The target is a type II toxin-antitoxin system RelE/ParE family toxin from Methanobacteriaceae.

Target sequence: MAYKIIIQPALKDKFDKLEHTNYKEYKMLSKKLEEMATHATIPLNHRKLFNEFEKPLLGYKWIEINDKILIFKLDQSKEVIHLYDYMPQKDIFRFKP

Starting binder sequence: GEISDEERAKRVVKRLEKQAKELEKLREKFEKKAKRGPLSRRDKRRIMKAIMRAGENLVIFRALAKKGEYKDVVEEVKSLLEDLEELVD

Every structure and every verdict on binding here comes from computation rather than measurement.

## Candidate 1: Gly1Met+Val59Lys

Q: The binder's Gly1 has no stable contact with the target, while its Val59, in helix 2, rests against target Phe93 and Pro97. Would Gly1Met+Val59Lys hurt how this binder sticks?

A: Yes, it's predicted to hurt badly, and the starting design remains the incumbent. No reliable bound structure emerges. A charge in a nonpolar contact is a plausible cause, but the two mutations are not separated.

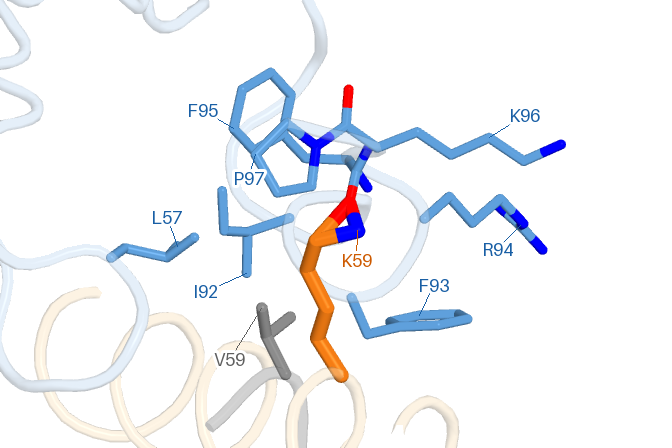
Val59Lys, with the old side chain gray, the new one orange, and target residues including Phe93 and Pro97 blue. The close-ups each come from a single predicted structure, whose polar contacts are dashed; only those that persist from model to model count as bonds in the text.

## Candidate 2: Leu64Lys

Q: Leu64, in binder helix 2, lies against target Glu54. Would Leu64Lys disrupt binding?

A: Yes, predicted binding is weaker. Lysine might seem a natural partner for glutamate, but the modelled complex is too uncertain to support such a pairing.

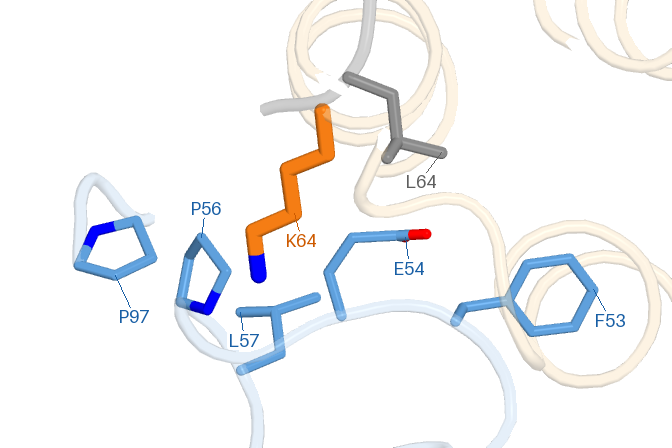
Leu64Lys overlaid on the incumbent's pose, with target Phe53, Glu54 and Pro56.

## Candidate 3: Gly55Leu

Q: Gly55, in binder helix 2, only grazes target Ile92 and Phe93. In which direction does Gly55Leu push binding?

A: Downward, by prediction, with the binder's placement unresolved. Glycine has no side chain, so its light contact may mark a close approach with little room for leucine.

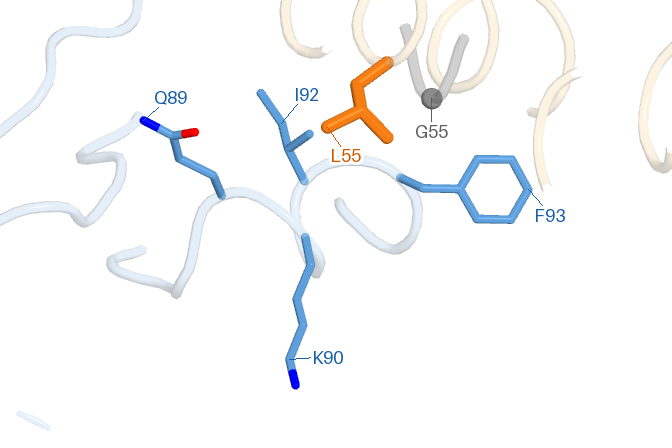
Gly55Leu beside target Ile92 and Phe93.

## Candidate 4: Leu64Asn

Q: Would Leu64Asn, which puts a small, neutral amide where the binder's leucine meets target Glu54, hurt binding?

A: Yes, it's predicted to hurt. The new contacts are uncertain, but asparagine offers less nonpolar surface and suits a helix less well, and either could matter.

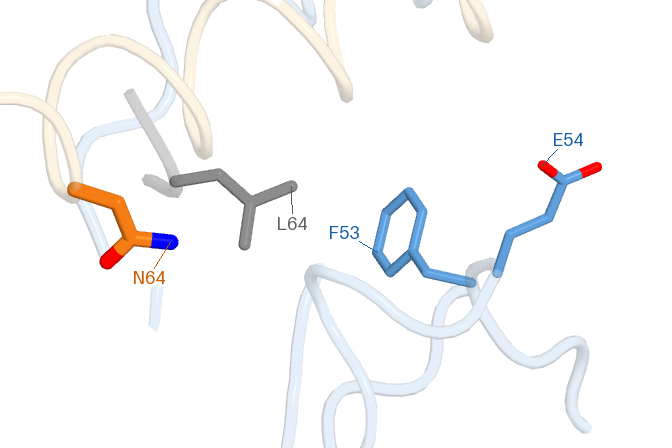
Leu64Asn with target Phe53 and Glu54.

## Candidate 5: Pro38Lys

Q: Pro38 sits in a binder loop and makes no lasting contact with the target. Would Pro38Lys disrupt binding?

A: Yes, binding is expected to suffer, and no dependable complex results. Contacts don't explain this, though proline's rigidity may help the loop position the helices.

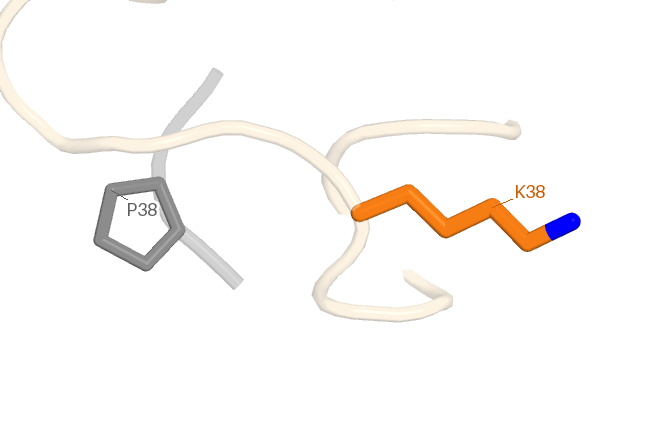
Pro38Lys overlaid on the incumbent's pose, with no target residue near enough to draw.

## Candidate 6: Met52Tyr+Glu56Trp

Q: In binder helix 2, Met52 nestles among target Trp62, Ile69, Gln89 and Ile92, and binder Glu56 forms a salt bridge with target Arg47. Which way does Met52Tyr+Glu56Trp push binding?

A: Downward, in the prediction, with no clear docking arrangement. Two bulky rings may crowd the interface, and tryptophan cannot keep the salt bridge, but neither mutation can be blamed individually.

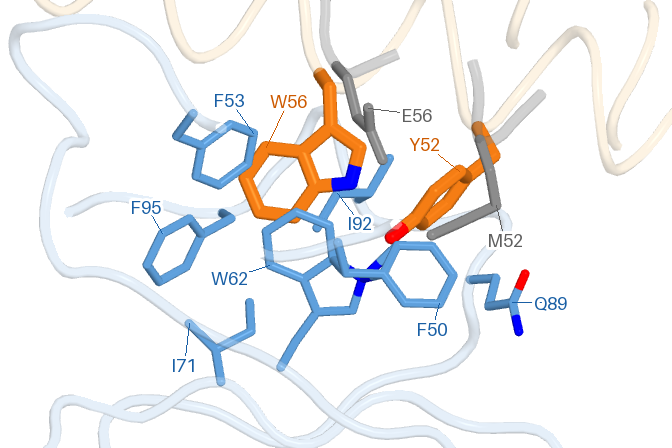
Met52Tyr+Glu56Trp with target Phe53, Trp62, Gln89 and Ile92.

## Candidate 7: Glu85Gln

Q: Glu85, in binder helix 3, forms salt bridges with target Lys90 and Arg94, but also sits near the target's negatively charged Asp91. Would Glu85Gln hurt how the binder sticks?

A: Yes, it's predicted to hurt, and the bound geometry is unclear. Glutamine keeps the bulk without the charge, so it may give up the salt bridges for little in return.

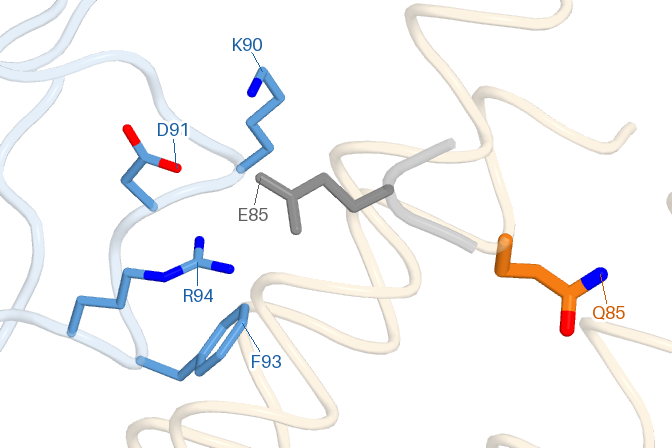
Glu85Gln overlaid on the incumbent's pose, with target Lys90, Asp91 and Arg94.

## Candidate 8: Val59Trp

Q: Would Val59Trp, which enlarges the binder's nonpolar side chain against target Phe93 and Pro97, disrupt binding?

A: Yes, computed binding weakens, without a trustworthy pose. Being hydrophobic is apparently not enough here, and compact valine probably fits where a broad double ring does not.

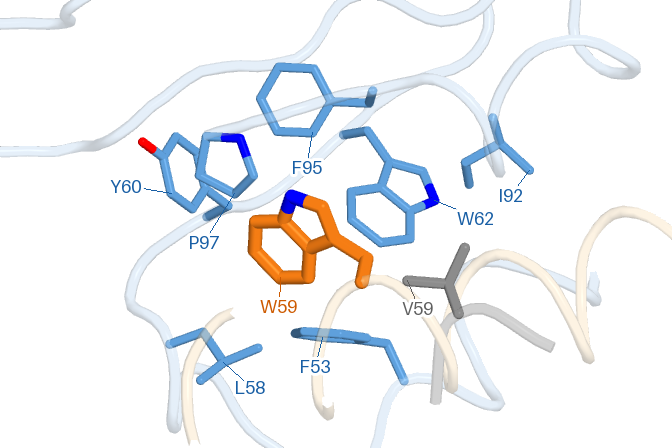
Val59Trp with target Phe53, Trp62, Phe95 and Pro97.

## Candidate 9: Leu64Arg

Q: Leu64Arg puts a long, positive side chain where the binder's leucine touches target Glu54. In which direction does it push binding?

A: Downward, the prediction says, leaving the new contacts unknown. Lysine, asparagine and arginine all trail leucine, which suggests that its nonpolar surface is worth more than a polar partner for the glutamate.

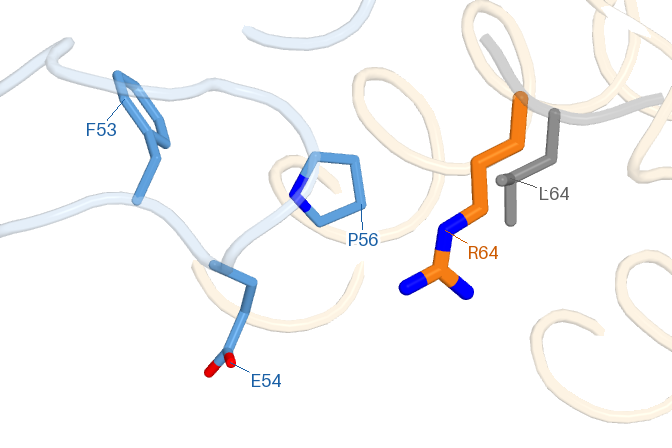
Leu64Arg with target Phe53, Glu54 and Pro56.

## Candidate 10: Glu56Asp

Q: Binder Glu56 leans on target Arg47 and pairs with its charge. Would Glu56Asp, one carbon shorter, hurt binding?

A: Yes, it's expected to hurt, and the complex is poorly defined. Aspartate keeps the charge but may lack the reach, and it is less comfortable in a helix.

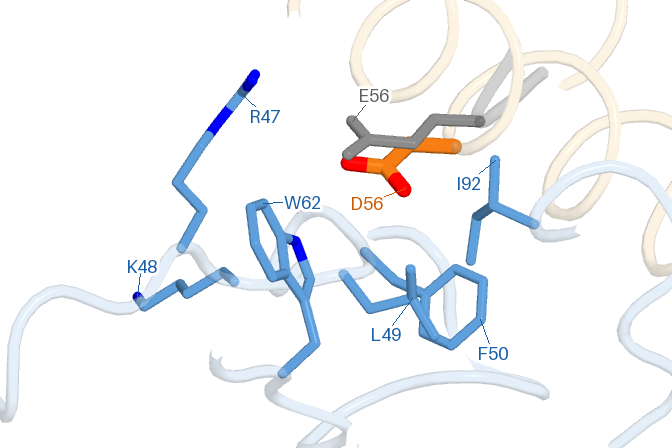
Glu56Asp with target Arg47, Phe50 and Trp62.

## Candidate 11: Arg15Met

Q: Arg15, in binder helix 1, lies against target Phe53. Would Arg15Met disrupt binding?

A: No, it enhances predicted binding, and this candidate becomes the incumbent. Met15 only brushes target Glu52 and Phe53, so its contacts hardly explain the gain. A neutral side chain may simply be easier to accommodate in this pose.

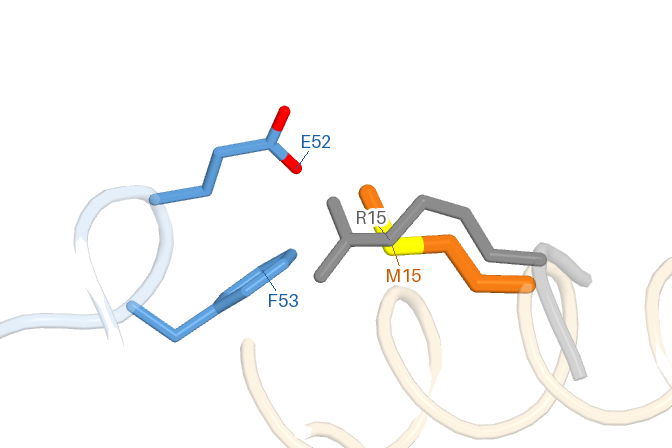
Arg15Met beside target Glu52 and Phe53.

## Candidate 12: Gly55Ile

Q: With Met15 carried forward, binder Gly55 still skims target Ile92 and Phe93. Which way does Gly55Ile push binding?

A: Sharply downward, by prediction, with no settled pose. Isoleucine branches right beside the backbone and probably keeps helix 2 from approaching the target.

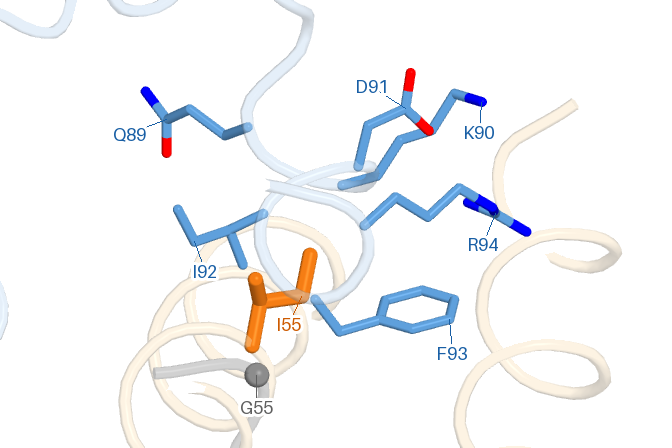
Gly55Ile overlaid on the incumbent's pose, with target Ile92 and Phe93.

## Candidate 13: Met48Arg

Q: Met48, in binder helix 2, presses against target Gln89 and Lys90. Would Met48Arg hurt how the binder sticks?

A: Yes, it's predicted to hurt a great deal. There is no reliable structure to inspect, but replacing a neutral contact with a positive charge beside that lysine probably brings repulsion.

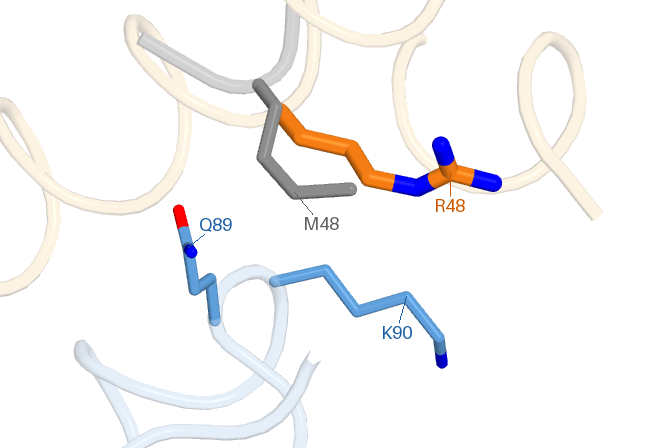
Met48Arg overlaid on the incumbent's pose, with target Gln89 and Lys90.

## Candidate 14: Ile60Gln

Q: Ile60, in binder helix 2, sits against target Phe50, Phe53 and Leu57. Would Ile60Gln disrupt binding?

A: Yes, modelled binding is severely disrupted, and the binder's position becomes uncertain. These oily neighbours likely offer glutamine's amide little to replace its hydrogen bonds with water.

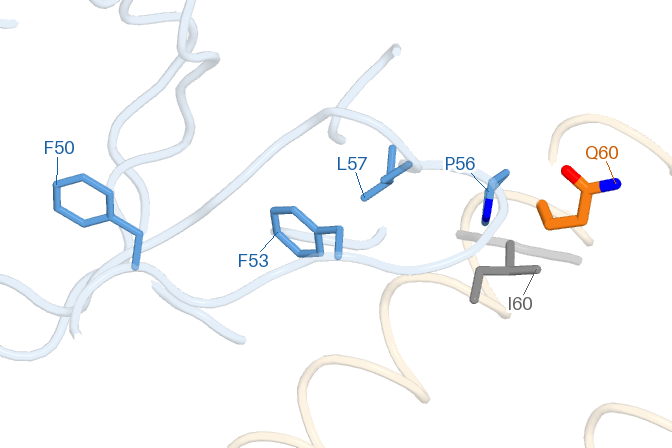
Ile60Gln with target Phe50, Phe53 and Leu57.

## Candidate 15: Ile60Ala

Q: Ile60Ala leaves the binder a methyl group where isoleucine meets target Phe50, Phe53 and Leu57. In which direction does it push binding?

A: Steeply downward, as computed, again with no convincing pose. Alanine is nonpolar and favors helices, so lost bulk is the likely problem. Taken with glutamine, it suggests that this position needs both size and hydrophobicity.

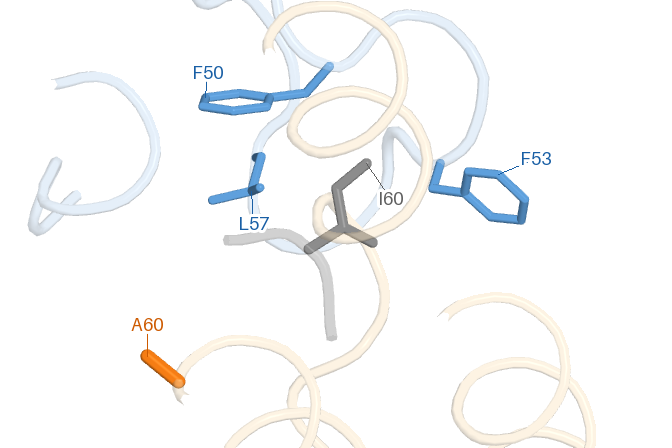
Ile60Ala overlaid on the incumbent's pose, with target Phe50, Phe53 and Leu57.

## Candidate 16: Gly55Ser

Q: Would Gly55Ser, which adds a small polar side chain where the binder passes target Ile92 and Phe93, hurt binding?

A: Yes, it's predicted to hurt badly, and the contacts cannot be resolved. With serine losing as well as leucine and isoleucine, the simplest inference is that there is almost no space here.

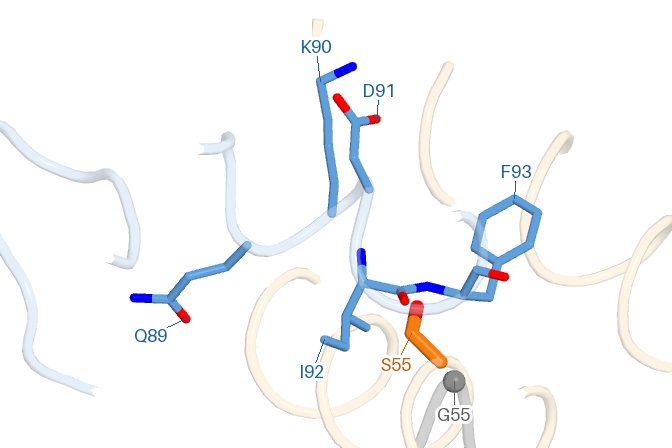
Gly55Ser overlaid on the incumbent's pose, with target Gln89, Ile92 and Phe93.

## Candidate 17: Met15Arg+Glu85Gly

Q: Binder Met15 lightly touches target Glu52 and Phe53, while binder Glu85 bridges target Lys90 and Arg94 close to target Asp91. Would Met15Arg+Glu85Gly disrupt binding?

A: No, it greatly enhances predicted binding, giving a new incumbent. The restored Arg15 sits near a like charge, target Lys55, and Gly85 just grazes target Lys90. Binder Glu82 now forms a salt bridge with target Arg94. Binder Glu56 trades target Leu49 and Phe50 for Phe53, and binder Val59 also loses touch with Phe50.

This candidate differs from the start only by Glu85Gly, so that mutation accounts for its lead over the starting design. Removing the charge seems insufficient, given the loss with Glu85Gln. Removing the whole side chain may let the interface settle differently.

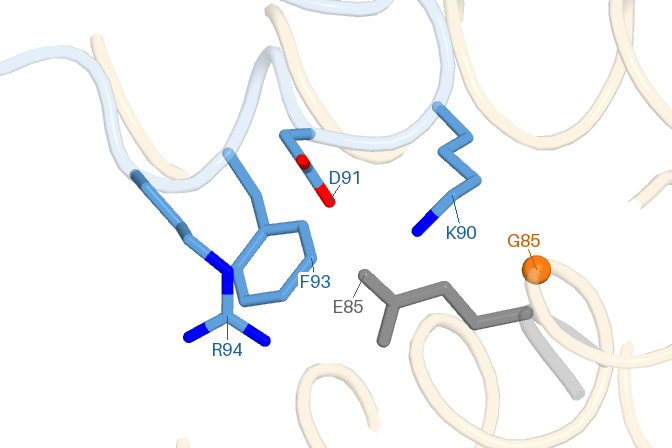
Glu85Gly with target Lys90, Asp91, Phe93 and Arg94.

## Candidate 18: Glu56Met

Q: Binder Glu56 now touches target Phe53 and hydrogen-bonds to the backbone of target Glu54, close to that residue's negative charge. Which way does Glu56Met push binding?

A: Upward, by prediction, and Met56 joins Gly85 in the incumbent. The methionine fits against target Phe53, Trp62 and Ile92, and binder Ala63 gains contact with target Leu57. Flexible hydrophobic packing and relief from repulsion probably outweigh the lost hydrogen bond.

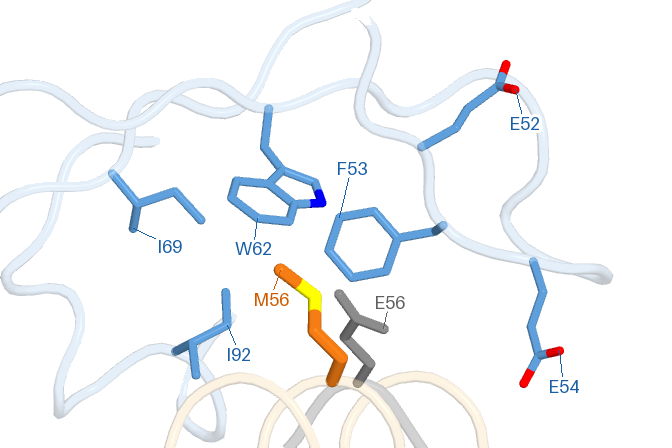
Glu56Met with target Phe53, Glu54, Trp62 and Ile92.

## Candidate 19: Arg15Glu

Q: In this incumbent, binder Arg15 forms a salt bridge with target Glu54. Would Arg15Glu hurt how the binder sticks?

A: Yes, it's predicted to hurt, so arginine stays. Glu15 finds no consistent partner on the target, probably because the reversed charge turns attraction into repulsion.

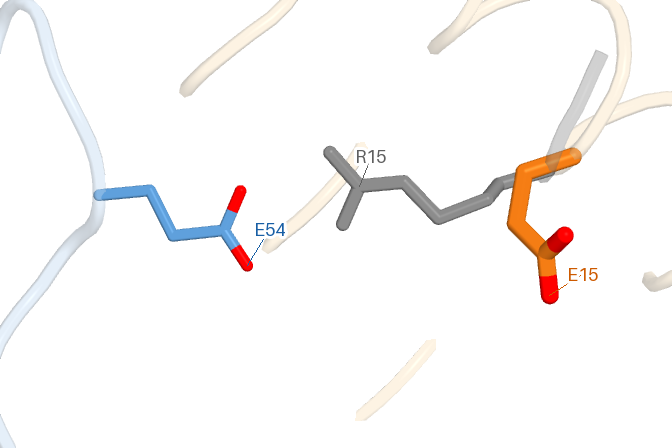
Arg15Glu with target Glu54.

## What the target wants

The best design is candidate 18, which carries Glu56Met+Glu85Gly and is predicted to bind far better than the start.

Final binder sequence: GEISDEERAKRVVKRLEKQAKELEKLREKFEKKAKRGPLSRRDKRRIMKAIMRAGMNLVIFRALAKKGEYKDVVEEVKSLLEDLGELVD

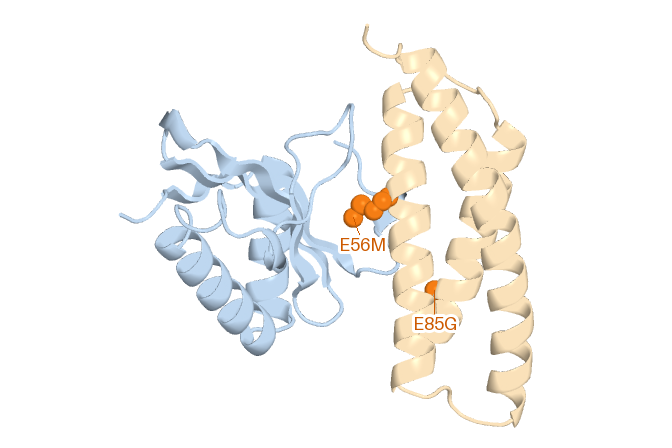
The final complex, with the target pale blue, the binder pale orange, and the changes Glu56Met+Glu85Gly as orange spheres.

The predictions favor a largely nonpolar face on binder helix 2. Flexible methionines at 52 and 56 cover target Trp62 and Ile92, and another at 48 meets target Gln89 and Lys90. Compact Val59 suits target Phe93, Phe95 and Pro97, while the binder's larger Ile60 and Leu64 cover the area around target Pro56. Binder position 55 does best as glycine, as does 85 in helix 3, and the loop's Pro38 is worth keeping.

Complementary charges accompany this face in the model: binder Glu2, Arg15, Glu82 and Asp89 pair with target Lys55, Glu54, Arg94 and Lys90, respectively. Such pairings depend on context, since methionine outperforms Arg15 in the starting design, where that salt bridge is absent.

The predictions argue against adding a side chain at binder position 55, a positive charge at 48, aspartate at 56, a bulky ring at 59, a small or polar residue at 60, a polar or charged one at 64, and a negative charge at 15.